# Editing a nanobody against a stress-response A/B barrel domain-containing protein

The target was a stress-response A/B barrel domain-containing protein.

Target sequence: MGLGAVTVVGAEPAKAEPAGRIRHQVFFWLKRAGNAEDRAKLVSGLKALAAIPQIRELHVGVPAGTEQRDVVDASFDVSELMLFDTVADQKAYQDHPAHQAFVAACAPLWRKVVVYDSVPA

Starting nanobody, numbered sequentially along the chain: EVQLVESGGGVVQPGGSLRLSCAASGFTLSSYLMAWYRQAAGIERELIASIFKNGGTYYVDSVKGRFTISRDNSENTMYLQMNSLRAEDTGLYYCARISLKGEDFVYWGQGTLVTVSS

Predicted complex (target, then binder):
Amino acid sequence: MGLGAVTVVGAEPAKAEPAGRIRHQVFFWLKRAGNAEDRAKLVSGLKALAAIPQIRELHVGVPAGTEQRDVVDASFDVSELMLFDTVADQKAYQDHPAHQAFVAACAPLWRKVVVYDSVPA
Amino acid sequence: EVQLVESGGGVVQPGGSLRLSCAASGFTLSSYLMAWYRQAAGIERELIASIFKNGGTYYVDSVKGRFTISRDNSENTMYLQMNSLRAEDTGLYYCARISLKGEDFVYWGQGTLVTVSS
């Protein structure tokens, strides 16, 4: 009588994490482009997100007024830069109640939103 | 076809209660961030309450403790229970679906009128 071999395969492959900190860059276009009250509402909403613990740095901006060149897109109304330590932290930010509240409060103001997420090369 | 149909508005005295309904069709309500907004005369539409995909909720300070947002996924319907109503709660109440996918971030219902007066 022989016993068949049973191989137990463990969880060998680790899930890949992005190297370095996540740069989460977002550009917002308002329905009422250039409207000062709507811009102020969006800026205030973005700054309030600083309470979310996963955000390492938060920077809120408007077009800088640098020299116009063909490659410069200054047509956005507000920009956001956030740093996260990991992809999981960025996901936790998106699911955070304060982020959800921000989206509900401010999404009526937007006509276009573009997101660029990157890590150090 | 996506539709949001609000109902339950009406005239009520201060201190009274109303329950608003938002019946959704053409999509699964629990797959989206859903919210109620209010538009008073001379004021832009403002967020009142929202319910998240995971069932969590958010309320603006002026309605906290008086209003309750909820949903019934089997009926694909969202609700707003409004208690202890005040004159300043008068306005058009809109339900909305919020999605950052595509070009239409907020899909609005038609609105239902709530009037709080003695």

All structures and binding effects were computational predictions, not experimental measurements.

## 1. A35W+Y58W

The A35W+Y58W candidate's predicted engagement with the target faded sharply. Binder A35 had made no steady contact, while Y58 had rested on target A101. The candidate could not be placed reliably. The tryptophans may have crowded the interface, but their effects could not be separated.

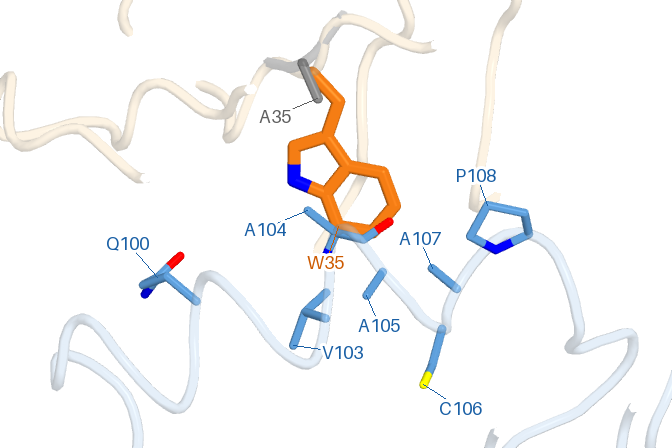
A35W overlaid on the earlier pose, with the old side chain gray, the new one orange, and target Q100 and V103–P108 blue. The close-ups each come from a single predicted structure, whose polar contacts are dashed; only those that persist from model to model count as bonds in the text.

## 2. E103W

Of the starting design and the E103W candidate, the better predicted binder was the starting design. In CDR3, E103 had grazed target R111, whereas tryptophan lay against target K112. That added packing did not explain the decline.

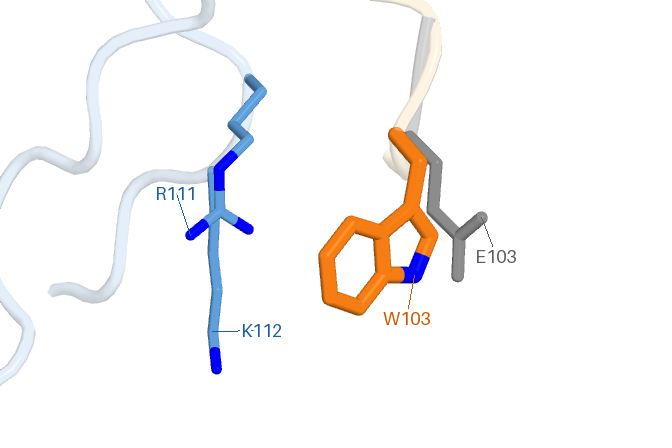
E103W beside target R111 and K112.

## 3. F52Q+E103G

Where F52Q+E103G was made, predicted affinity climbed, and both edits were carried forward. In CDR2, glutamine kept phenylalanine's contact with target Q100 but gave up target P97. Binder G103 skimmed target R111 as glutamate had, and binder L33 gained contact with target Q100. A polar side chain may have suited that polar neighbor, though neither edit could be credited alone.

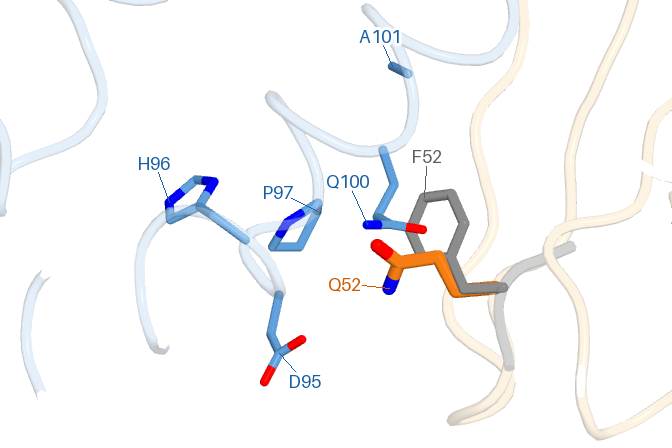
F52Q beside target P97, Q100 and A101.

## 4. L33K

Predicted affinity after L33K stood far below that of the best design so far. This CDR1 leucine had covered Q100, V103 and A104 on a target helix, and lysine yielded no dependable complex. Burying a charge on that largely nonpolar patch was probably costly.

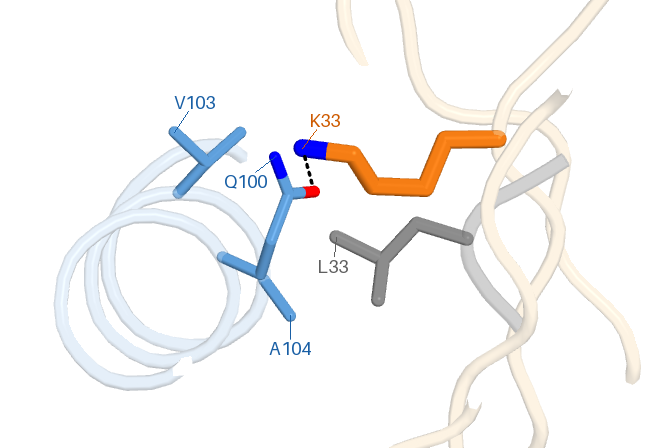
L33K beside target Q100, V103 and A104.

## 5. Q52L

The Q52L candidate's modelled engagement with the target weakened. Leucine retained target Q100 and reached target P97, as the original phenylalanine had. The result suggested that glutamine's polar amide suited this site better than extra hydrophobic contact.

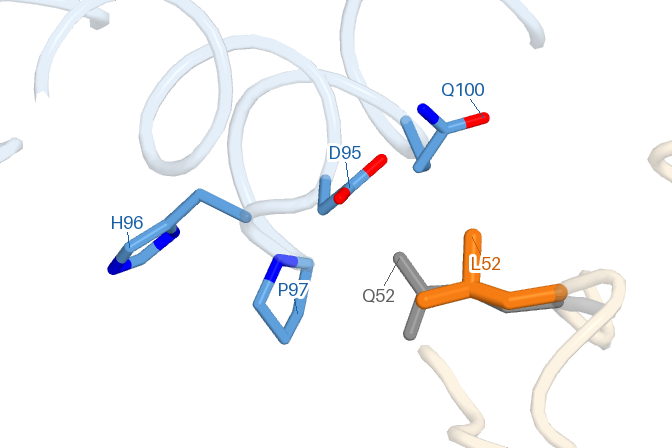
Q52L near target D95–P97 and Q100.

## 6. Q52K

Between the Q52K candidate and the best design so far, the latter was predicted to bind far better. Lysine stayed against target Q100 and added a hydrogen bond to the target D95 backbone, but binder L33 lost target A104. The longer, charged side chain may have shifted the binder along the helix.

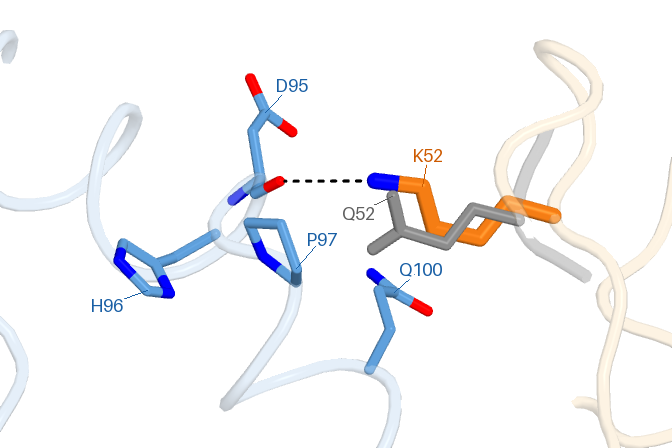
Q52K near target D95–P97 and Q100.

## 7. F105K

With F105K, computed affinity was roughly preserved, and the edit was not kept. In CDR3, F105 had lain along target W110–V113, whereas lysine found no stable partner. Binder L33, Y37 and L100 lost packing against target Q100, P108 and W110, respectively. In possible compensation, binder Y37 hydrogen-bonded to the target A105 backbone, binder I98 reached target V103, and the binder L100 backbone bonded to target W110.

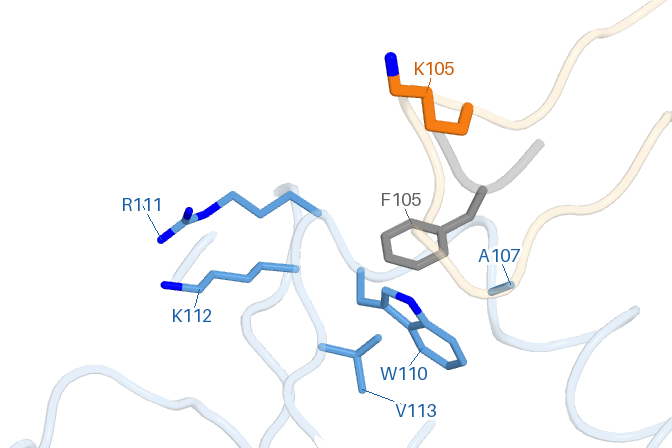
F105K beside target A107 and W110–V113.

## 8. L100S

Expected affinity after L100S stood well below that of the best design so far. The CDR3 leucine had leaned on target W110; serine made no lasting contact, and binder L33 lost target Q100. Serine was probably too short to pack here.

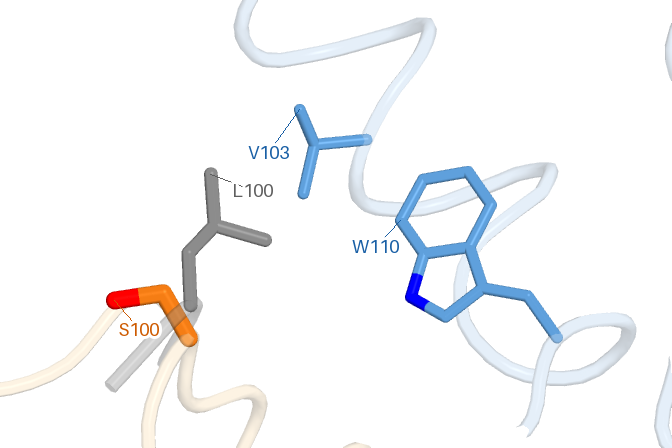
L100S near target V103 and W110.

## 9. L33S+S50R

The L33S+S50R candidate's predicted engagement dropped steeply. Binder L33 had covered target Q100, V103 and A104, while binder S50 in CDR2 had just brushed A104. No reliable arrangement emerged. Lost nonpolar packing, arginine's bulk or both could have been responsible.

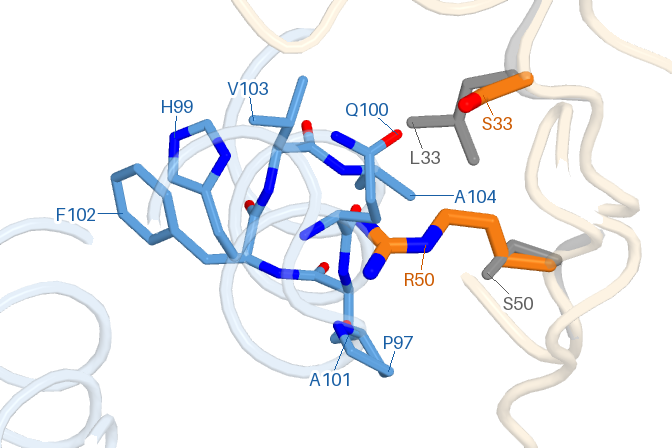
L33S+S50R overlaid on the earlier pose, near target P97 and H99–A104.

## 10. L33Y+L100F

Of the L33Y+L100F candidate and the best design so far, the stronger predicted binder was by far the latter. The leucines had met the target's helix and W110, and with aromatic replacements the binding geometry became uncertain. Either ring may have been too bulky.

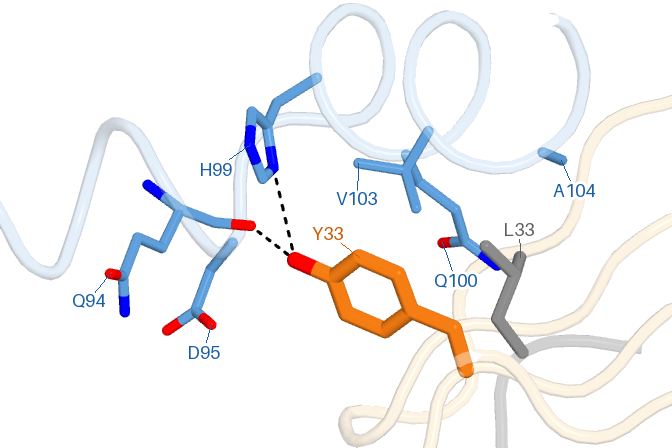
L33Y near target Q100, V103 and A104.

## 11. Q52L+F105Y

Where Q52L+F105Y was made, modelled affinity fell sharply. Binder L52 again added target P97 to Q100. Binder Y105 kept packing along target W110–K112 and hydrogen-bonded to the backbone of V113 instead of packing against it. Q52L had been unfavorable alone, but the contacts did not explain this larger loss.

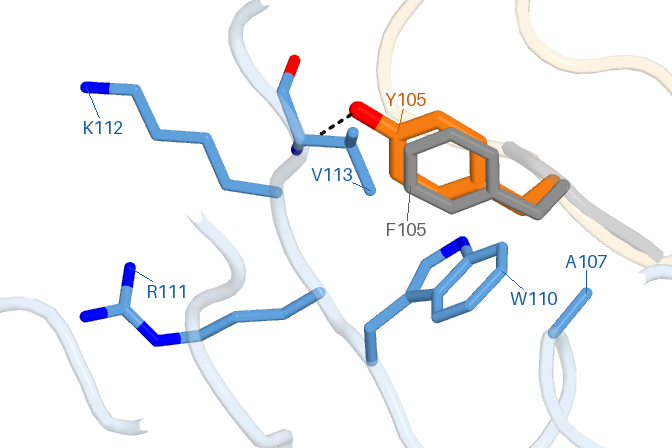
F105Y beside target A107 and W110–V113.

## 12. F105Y+V106P

Computed affinity after F105Y+V106P lay far beneath that of the best design so far. Binder F105 had contacted target W110–V113, and binder V106 target A107 and P108. The candidate had no trustworthy placement. Proline may have distorted CDR3, although its effect was not isolated.

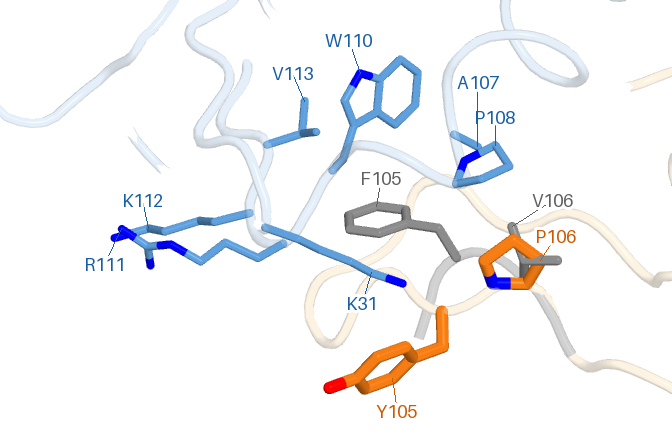
F105Y+V106P overlaid on the earlier pose, near target A107, P108 and W110–V113.

## 13. S50K+Y58W

The S50K+Y58W candidate's expected engagement faded greatly. Binder S50 had lightly touched target A104, and binder Y58 had sat on target A101; the new contacts could not be assigned. Larger CDR2 side chains may have prevented a close approach to these small alanines.

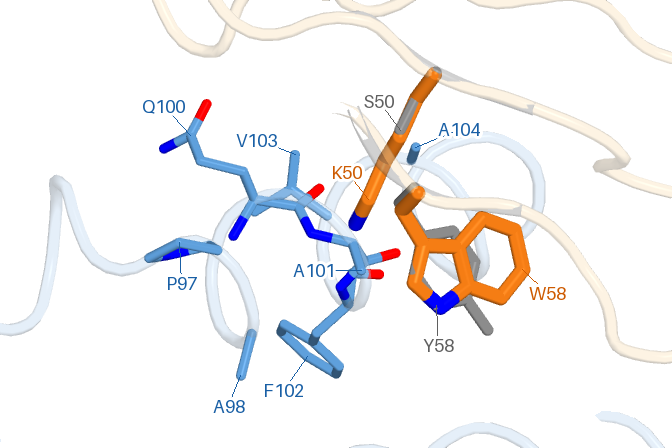
S50K+Y58W overlaid on the earlier pose, near target Q100–A104.

## 14. F105V

Between the F105V candidate and the best design so far, predictions strongly favored the latter. Valine kept target W110 and R111 and gained A107, but no longer reached K112 or V113. Binder E44 lost its salt bridge to target R32, though also an unfavorable proximity to target D38. Since lysine had been tolerated at 105, a wider shift seemed a likelier cause than lost strand packing alone.

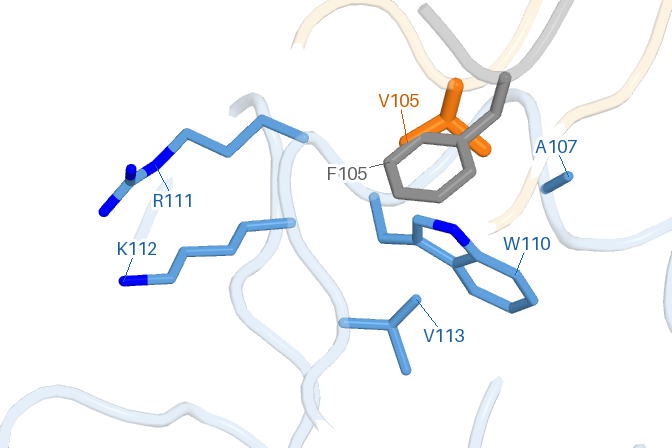
F105V beside target A107 and W110–V113.

## 15. F105L+V106A

With F105L+V106A, predicted affinity slid a long way. The original binder pair had spanned target A107, P108 and W110–V113, and the smaller pair gave no credible binding mode. Trimming both may have unsettled CDR3.

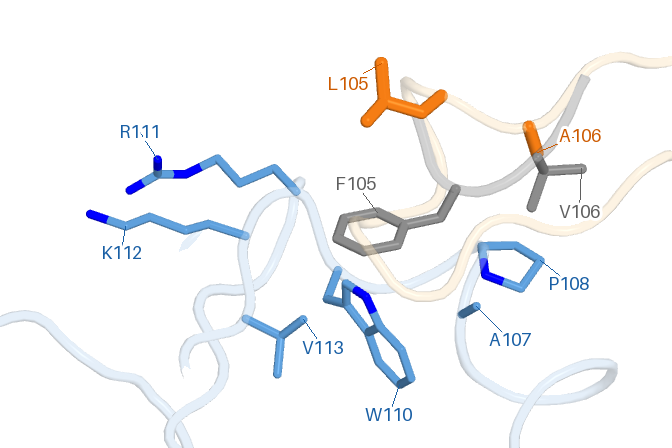
F105L+V106A near target A107, P108 and W110–V113.

## 16. S99R+G103Y

Modelled affinity after S99R+G103Y stood far below that of the best design so far. Binder position 99 still lacked a steady partner, and 103 still only grazed target R111. However, binder L100 came away from target W110, suggesting that the added bulk had altered the loop.

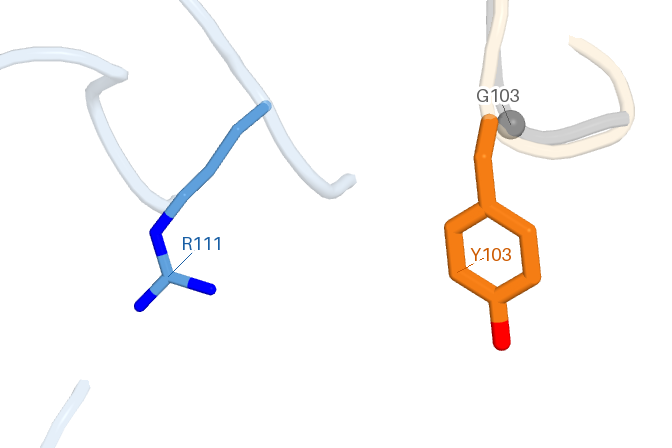
G103Y beside target R111.

## 17. L100K

The L100K candidate's computed engagement weakened severely. Leucine's packing against target W110 gave way to a hydrogen bond from lysine to target Q94. That bond apparently did not compensate, and positive charge may have been unwelcome near target R111 and K112.

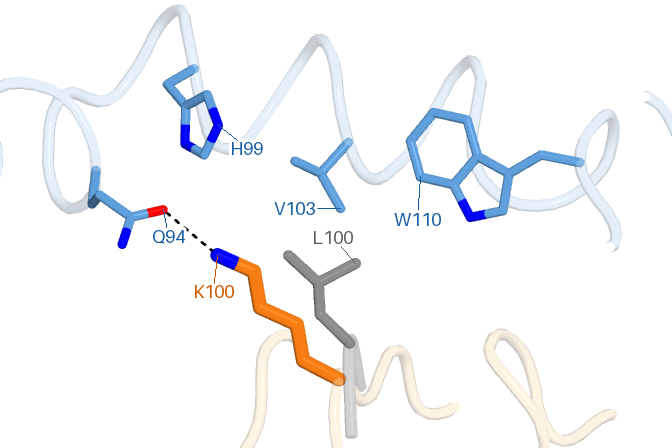
L100K near target Q94, H99, V103 and W110.

## 18. L100E

Of the L100E candidate and the best design so far, the better predicted binder was the candidate, and the edit was kept. In place of leucine's packing on target W110, glutamate lay against target V103 and hydrogen-bonded to W110 through its own backbone. Binder G103 and Y37 gained hydrogen bonds to the backbones of target W110 and A105, respectively, and binder I98 reached target V103. Binder L33, Y37 and F105 lost packing on target Q100, P108 and W110, respectively.

Glutamate may have combined the reach that serine lacked with a charge better suited than lysine's to the target's basic strand, although it formed no salt bridge.

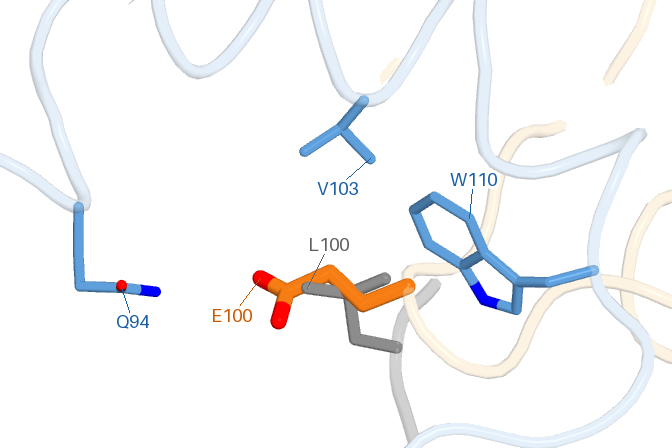
L100E near target Q94, V103 and W110.

## 19. Q52F+I98S

Where Q52F+I98S was made, expected affinity plunged. Binder Q52 had met target Q100, and binder I98 had covered target V103 and A104. No convincing complex was obtained. Removing isoleucine's nonpolar surface was a plausible cause, but the return to phenylalanine could also have contributed.

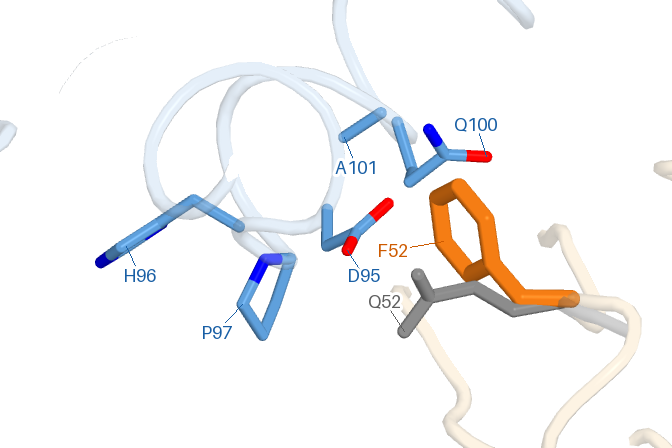
Q52F overlaid on the earlier pose, near target P97, Q100 and A101.

## The final design and what the target favored

The best design overall was candidate 18, which carried F52Q+L100E+E103G. It was predicted to bind better than the starting nanobody, with a confidently modelled interface.

Final sequence: EVQLVESGGGVVQPGGSLRLSCAASGFTLSSYLMAWYRQAAGIERELIASIQKNGGTYYVDSVKGRFTISRDNSENTMYLQMNSLRAEDTGLYYCARISEKGGDFVYWGQGTLVTVSS

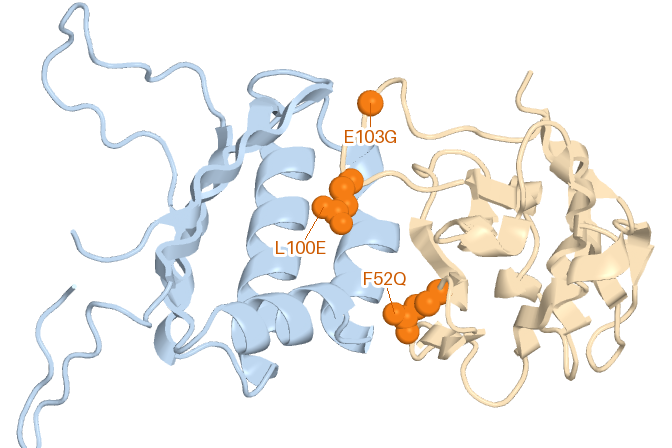
The final complex, with the target pale blue, the binder pale orange, and side chains changed from the start as orange spheres.

The predictions favored nonpolar cover for the target's helical surface: binder L33 and I98 on target V103 and A104, binder L47 on target A104 and A105, binder Y58 on target A101, and binder V106 and W108 on target P108. The framework also supplied polar contacts, with Y37 bonding to the backbones of target A104 and A105, and E44 pairing with target R32. Of these binder positions, only 33 was edited alone.

Among the side chains tried, predictions preferred neutral, polar glutamine at binder 52 and glutamate at 100, alongside glycine at 103, with the CDR3 backbone bonding to target W110. Binder F105 was retained but was not among the final model's steady contacts; earlier, lysine had been tolerated there and valine had not.

The predictions disfavored lysine at binder 33, 52 or 100, leucine at 52, serine at 100 and tryptophan at 103. Paired edits also argued, less specifically, against enlarging residues that faced the helix or shrinking its nonpolar partners.